Biochemist: Which surface of the target does this nanobody cover? The target is a TfoX N-terminal domain-containing protein from Limisphaerales.

Target sequence: MADGSFSQFVREQLDGLPGIAFRRMFGGEGLYLGETFFGILHRGRLYFKTDAASRPDYEAAGMGPFQPNARQCLPAYREVPAAVLEDAAQLSTWAMRAAQCHPQSKAKRSARRRPRR

Starting nanobody: QVQLQESGGGLVQPGGSLRLSCAASGTDISENIMGWYRQAPGKERELVASIMSDGDTSYAESVEGRFTISRDNVKNTLYLQMNSLKPEDTAMYYCRDLDYNSWGQGTQVTVSS

Folding the sequences together gives this model.
Amino acid sequence: MADGSFSQFVREQLDGLPGIAFRRMFGGEGLYLGETFFGILHRGRLYFKTDAASRPDYEAAGMGPFQPNARQCLPAYREVPAAVLEDAAQLSTWAMRAAQCHPQSKAKRSARRRPRR
Amino acid sequence: QVQLQESGGGLVQPGGSLRLSCAASGTDISENIMGWYRQAPGKERELVASIMSDGDTSYAESVEGRFTISRDNVKNTLYLQMNSLKPEDTAMYYCRDLDYNSWGQGTQVTVSS
């Protein structure tokens, strides 16, 4: 798929979500449901925010973390699998779940080791 | 628990400059997506600037060329340098950690002669 059409494809797939908004971010777009930031369109790929409950579904599909460059990794964000992306109903379900992913007061970050590259 | 504390707001004349700071704890902001938002009276909060871990930045059209977002990873502090300030920039400015959807308390910027 040509890179220039990917953003339009994602917009069409998510058009049915109430409160969906796309705002410029990082040479791509940030995805919001209302005021809640939940996803990233970056360089022809779509990433959703995850938590401990949702991340295994991404891992089972072989999806890795968002790595904007060689030195940095955003492990809370995982690439959306193609099968999910191509099914608008499933994509909307995963998007709504991503919007529910919020840090808790005892989030795992206090016990997390730094990732290695 | 992520905690964000803004400072550096105040009253400034049109054309002036201010630098906002946001001290963060409970997270390493170099690994997170960070942003500055603002809310003017009677309006919705809007994103004015954001920064990713690789240094990529994005700006609202209304502030591009005048505002600069940056961070100091040693101090774990996010900054917003605001130049050529206009009365339209008057707002409460908020620091946000987008990974955790955490907000600071806000700092008031007032541009008036």
């Amino acid at each position: 798929m040509a890179d220039g059409s990917f953003s339009q494809f994602v917009r069409e797939q998510l058009d049915g979500l109430p409160g969906i908004a796309f705002r410029r971010m990082f040479g791509g777009e940030g995805l919001y449901l209302g005021e809640t930031f939940f996803g990233i369109l970056h360089r022809g790929r779509l990433y959703f925010k995850t938590d401990a409950a949702s991340r295994p579904d991404y891992e089972a599909a072989g999806m890795g973390p968002f790595q904007p460059n060689a030195r940095q990794c955003l492990p809370a964000y995982r690439e959306v699998p193609a099968a999910v992306l191509e099914d608008a109903a499933q994509l909307s379900t995963w998007a709504m779940r991503a919007a529910q992913c919020h840090p808790q007061s005892k989030a795992k970050r206090s016990a997390r080791r730094r990732p290695r590259r | 628990q992520v905690q964000l504390q803004e400072s550096g707001g105040g009253l400034v004349q049109p054309g002036g400059s201010l630098r906002l700071s946001c001290a963060a704890s409970g997270t390493d902001i170099s690994e997170n997506i960070m942003g500055w938002y603002r809310q003017a009276p009677g309006k919705e909060r809007e994103l004015v600037a954001s920064i990713m871990s690789d240094g990529d930045t994005s700006y609202a059209e209304s502030v591009e060329g005048r505002f600069t977002i940056s961070r100091d990873n040693v101090k774990n502090t996010l900054y917003l340098q605001m130049n050529s300030l206009k009365p339209e920039d008057t707002a409460m400015y908020y620091c946000r950690d987008l990974d955790y959807n955490s907000w600071g308390q806000g700092t008031q910027v007032t541009v008036s002669s």

Structural biologist: It covers strands and loops bearing the target's Met25, Phe26, Phe37, Leu74 and Tyr77, along with polar residues such as Glu35, Lys49 and Gln72. Numbering runs sequentially along each chain, without an antibody scheme. These structures and binding effects are model predictions, so experiments might disagree.

Biochemist: With the starting nanobody as the reference, what does I33N do in CDR1?

Structural biologist: The modelled interaction gets weaker. The binder's Ile33 nestles against the target's Phe26, Phe37, Leu74 and Tyr77, whereas the mutant has no reliable placement. A polar amide probably suits that greasy patch poorly.

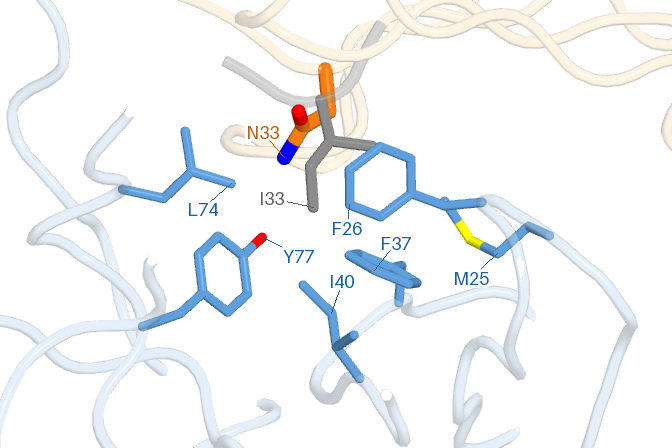
I33N near target Met25, Phe26, Phe37, Ile40, Leu74 and Tyr77, with the old side chain gray, the new one orange and target residues blue. Dashes in these pictures mark polar contacts in a single prediction; the text goes by what most predictions agree on, which may be fewer bonds.

Biochemist: And N32V, next door?

Structural biologist: Predicted binding is essentially unchanged. Neither asparagine nor valine keeps a lasting contact with the target, so the added hydrophobic surface apparently goes unused. Asn32 stays.

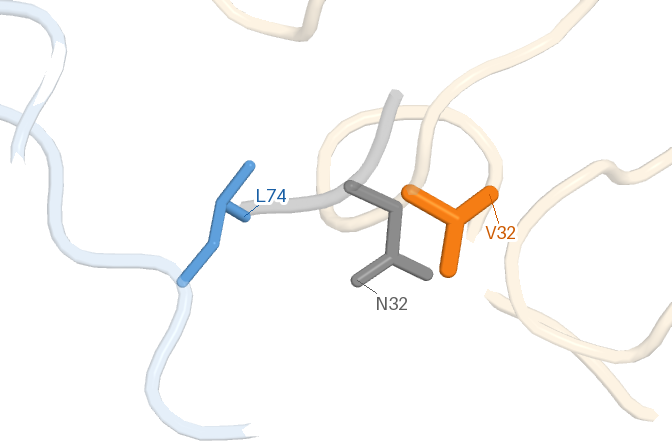
N32V beside target Leu74.

Biochemist: What about S58D in CDR2?

Structural biologist: This replacement is predicted to strengthen binding. Serine rests against the target's Met25. Aspartate keeps that contact, also lies against Phe26 and hydrogen bonds to its backbone. The carboxylate probably helps by reaching a backbone donor that serine does not use. This mutant becomes the reference.

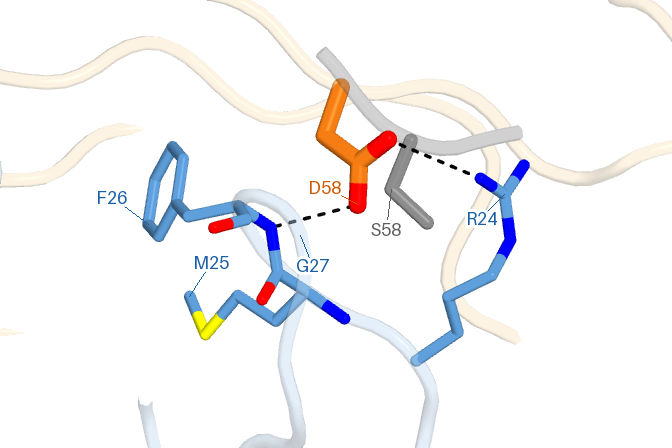
S58D with target Arg24, Met25, Phe26 and Gly27.

Biochemist: How does I51V fare on top of that?

Structural biologist: The modelled interaction holds about level. Both side chains only graze the target's Phe26. Elsewhere, the binder's Ile33 picks up target Met25 while its Ser50 loses Phe26, with no evident net benefit. Ile51 is retained.

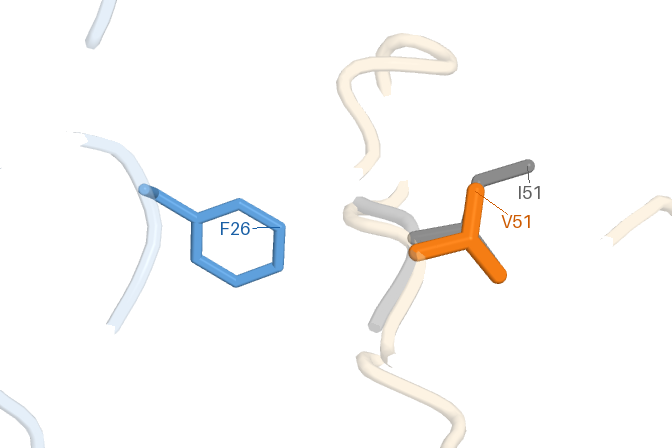
I51V beside target Phe26.

Biochemist: What happens with R96A, at the base of CDR3?

Structural biologist: It makes little difference to predicted binding. Arginine hydrogen bonds to the backbone of the target's Glu35, and alanine has no persistent contact. That bond therefore seems dispensable, though the reference keeps Arg96.

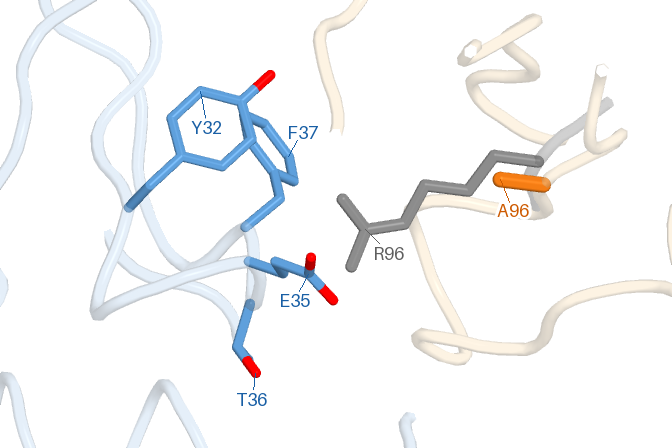
R96A with target Tyr32, Glu35, Thr36 and Phe37.

Biochemist: And L98F, further along that loop?

Structural biologist: The modelled interaction gets stronger. Leucine sits against the target's Phe37 and makes a backbone hydrogen bond to Lys49. Phenylalanine preserves both and reaches Met25 as well, suggesting that the larger ring fills this hydrophobic space better. Meanwhile, the binder's Ser53 gains a hydrogen bond to target Asn69, and its Tyr37 loses one to target Tyr32. The reference now carries S58D and L98F.

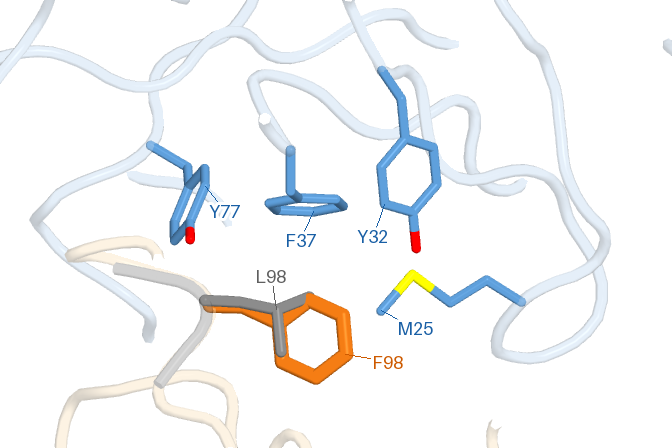
L98F among target Met25, Tyr32, Phe37 and Tyr77.

Biochemist: What does D99N do?

Structural biologist: It is predicted to weaken binding sharply. The binder's Asp99 lies against the target's Tyr77, hydrogen bonds to it, and bonds through its backbone to Lys49. With asparagine, no dependable bound arrangement emerges. Since the shapes are so similar, the likely cause is the lost charge near Lys49 or the exchange of an acceptor oxygen for a donor group.

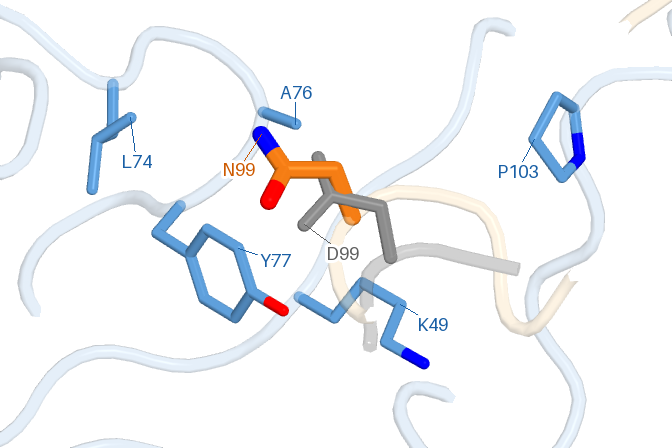
D99N with target Lys49, Leu74, Ala76, Tyr77 and Pro103.

Biochemist: Back in CDR1, how about S30D?

Structural biologist: Modelled binding weakens. Serine just brushes the target's Gln72, and aspartate finds no stable partner. The binder's Ile33 also loses target Ile40, and its Asp54 loses a backbone hydrogen bond to Gln72. The cost may be indirect, through a small change in how the loops sit.

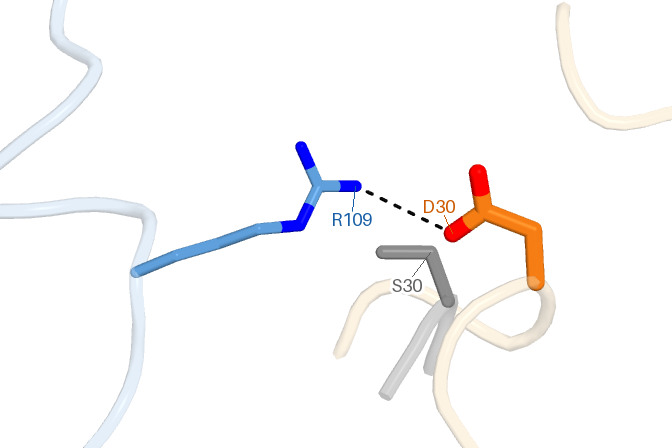
S30D with target Arg109.

Biochemist: What comes of D56E in CDR2?

Structural biologist: The result is a weaker modelled interaction. Aspartate skims the target's Phe26, Pro68 and Asn69, while the longer glutamate settles against Phe26. The binder's Ser53 loses Asn69 and Gln72, and its Ile33 loses Ile40. There are gains too, including a salt bridge from binder Asp28 to target Lys108, so the contacts do not clearly explain the decline.

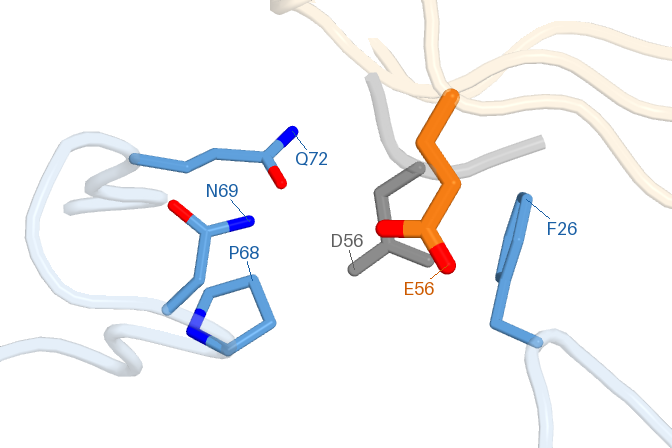
D56E with target Phe26, Pro68, Asn69 and Gln72.

Biochemist: And N101Y in CDR3?

Structural biologist: Predicted binding becomes much weaker. The binder's Asn101 hydrogen bonds to the backbone of the target's Phe37, and the tyrosine mutant cannot be placed with confidence. A bulky ring probably cannot reproduce that short polar contact.

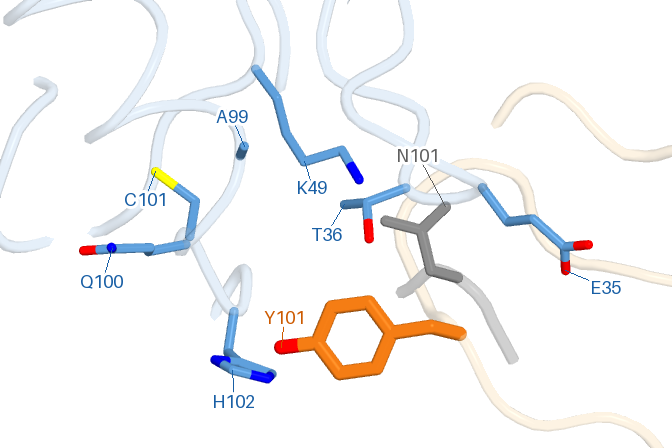
N101Y, overlaid on the reference pose, near target Glu35, Thr36, Lys49 and His102.

Biochemist: Returning to position 58, what about D58R?

Structural biologist: The modelled interaction gets far weaker. Aspartate's contact with target Phe26 and its bond to that backbone give way to an uncertain pose. Arginine cannot accept the hydrogen bond, and it would bring positive charge near the target's Arg24. Together with S58D, this suggests a preference for a short, acidic acceptor.

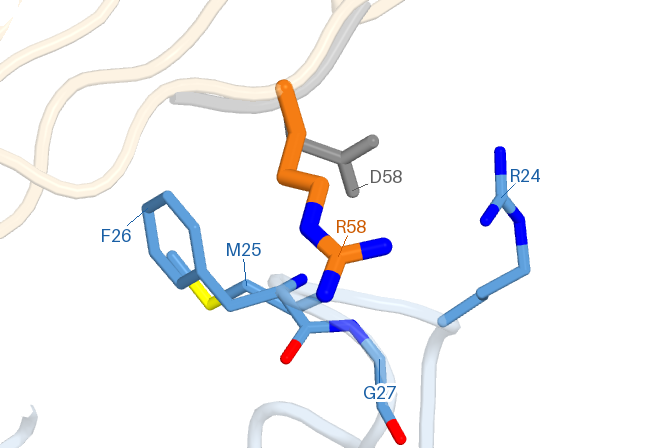
D58R, overlaid on the reference pose, with target Arg24, Met25, Phe26 and Gly27.

Biochemist: How does N101L compare with the reference?

Structural biologist: It too is predicted to weaken binding greatly, and its pose is unreliable. Leucine is close to asparagine in size, but its side chain cannot bond to the backbone of target Phe37. Losing that bond would account for both leucine and tyrosine better than bulk alone does.

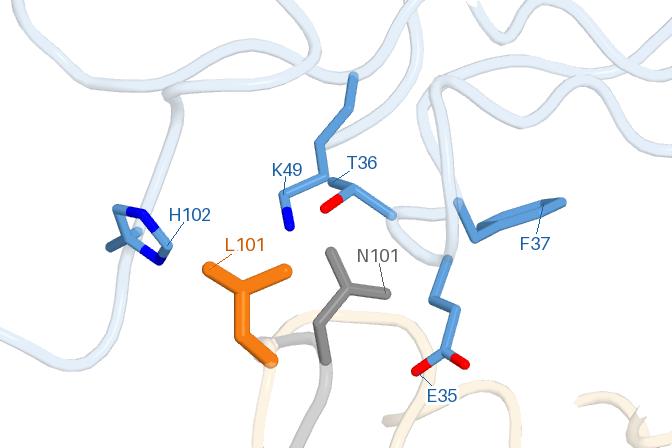
N101L with target Glu35, Thr36, Phe37, Lys49 and His102.

Biochemist: What does R96Y do?

Structural biologist: Modelled binding weakens markedly. Tyrosine trades arginine's bond to the target's Glu35 backbone for contact with Phe37, and the nanobody shifts. Despite some new contacts, its Ile33 loses target Phe37 and Ile40, and its Met52 loses Phe66. Because alanine is tolerated here, I suspect the intruding ring matters more than the missing bond.

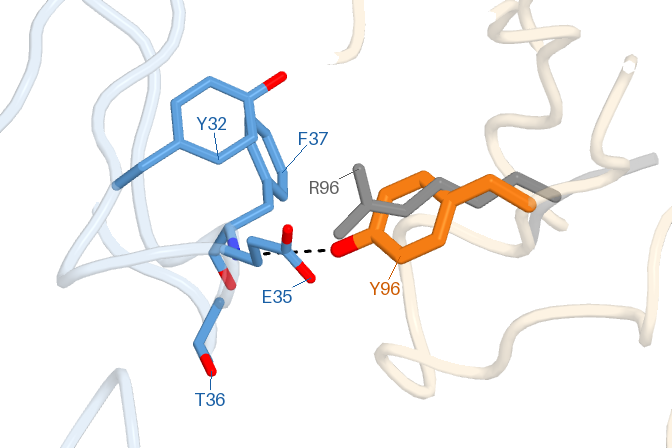
R96Y with target Tyr32, Glu35, Thr36 and Phe37.

Biochemist: And E31W in CDR1?

Structural biologist: That replacement is predicted to weaken binding. Glutamate leans on the target's Pro75, but tryptophan forms no consistent contact. The binder's Ile33 also loses Ile40, and its Ser53 loses Asn69 and Gln72. The large ring seems to find no pocket and may unsettle the neighbouring loops.

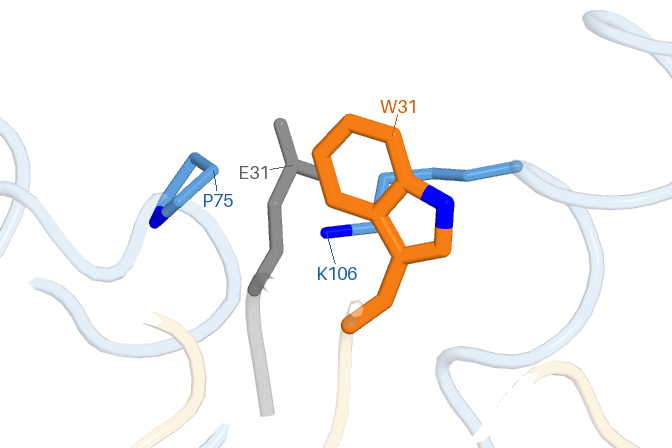
E31W with target Pro75 and Lys106.

Biochemist: What about Y100P in CDR3?

Structural biologist: The modelled interaction is drastically weaker. The binder's Tyr100 rests on the target's Pro103 and hydrogen bonds to its backbone, while the proline mutant lacks a trustworthy pose. Proline removes the aromatic ring and hydroxyl and also restricts the loop, so the cause could be any of these.

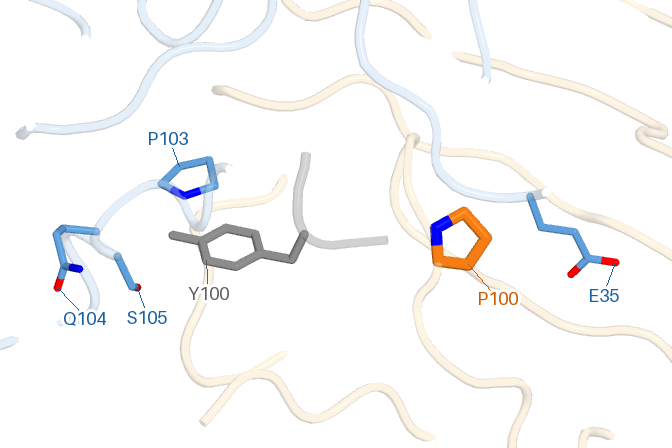
Y100P, overlaid on the reference pose, with target Glu35, Pro103, Gln104 and Ser105.

Biochemist: How does D54A fare in CDR2?

Structural biologist: Predicted binding strengthens. Aspartate contributes a backbone hydrogen bond to the target's Gln72, which alanine keeps while fitting against Arg71 and Gln72. The binder's Met52 and Asp56 also reach Gln72, and Asp56 forms a salt bridge with Arg71. Contacts with target Ile40 and Phe66 go, as does binder Ser53's bond to Asn69. A small, neutral side chain plausibly lets the two loops nestle closer. D54A joins the reference.

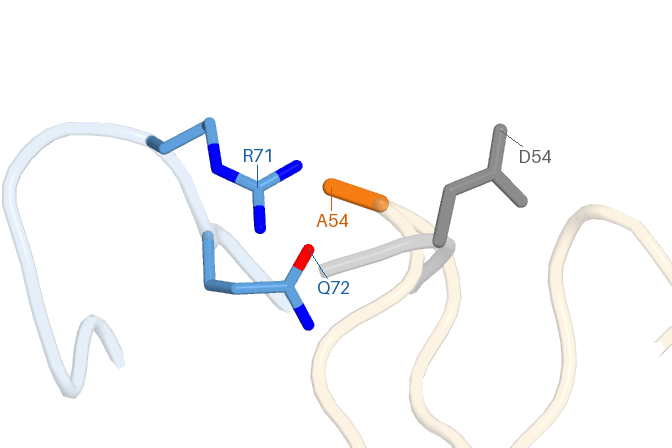
D54A with target Arg71 and Gln72, the old binder overlaid on the new pose.

Biochemist: And S50G?

Structural biologist: The modelled interaction stays much the same. Serine lies against the target's Phe26, which glycine hardly reaches, while the binder's Tyr100 gains a hydrogen bond to the backbone of target Gln104. Serine's contact appears to matter little, and the replacement is not carried forward.

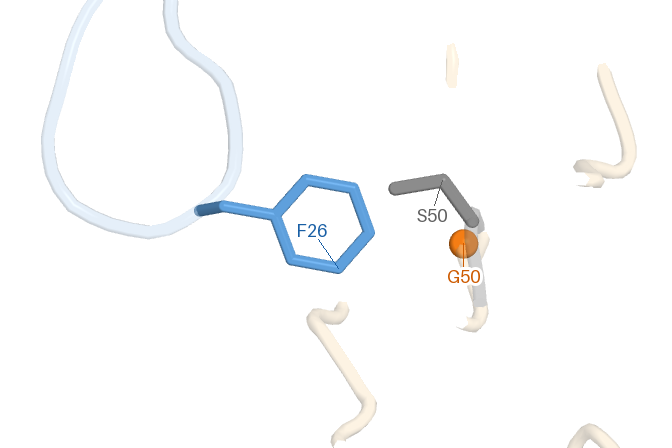
S50G beside target Phe26.

Biochemist: Which design comes out best overall?

Structural biologist: The one combining S58D, L98F and D54A. Its modelled interaction is far stronger than the starting nanobody's, and its interface is confidently predicted.

Final sequence: QVQLQESGGGLVQPGGSLRLSCAASGTDISENIMGWYRQAPGKERELVASIMSAGDTDYAESVEGRFTISRDNVKNTLYLQMNSLKPEDTAMYYCRDFDYNSWGQGTQVTVSS

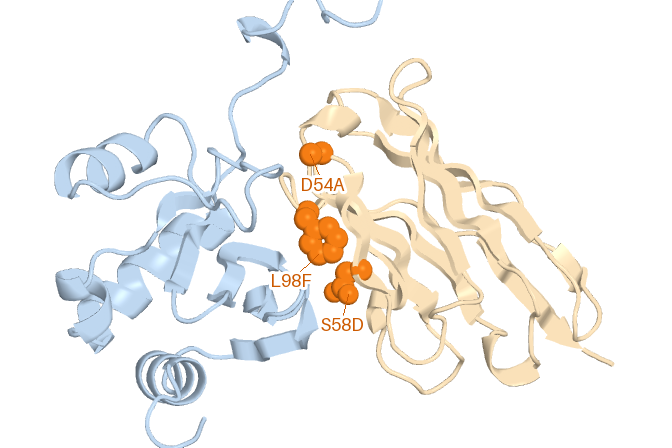
The final complex, with the target pale blue, the binder pale orange and side chains that differ from the start as orange spheres.

Biochemist: So what does this target want from a binder?

Structural biologist: The predictions favor a hydrophobic centre with precisely placed polar groups around it. In the final design, the binder's Ile33 covers target Met25, Phe26, Leu74 and Tyr77, while its aromatic Phe98 meets Met25, Tyr32 and Phe37.

In CDR2, they favor aspartate at 58, which bonds to the target's Phe26 backbone and now forms a salt bridge with Arg24. Small alanine suits 54, and aspartate is preferred to glutamate at 56, both facing target Arg71 and Gln72. In CDR3, they favor keeping Asp99 against target Lys49 and Tyr77, Tyr100 against Pro103, and Asn101 for its bond to the Phe37 backbone.

Binder positions 32, 50 and 51 tolerate the replacements tried, and 96 accepts alanine. The predictions argue against asparagine at 33 or 99, positive charge at 58, proline at 100, leucine or tyrosine at 101, aspartate at 30, and large rings at 31 or 96.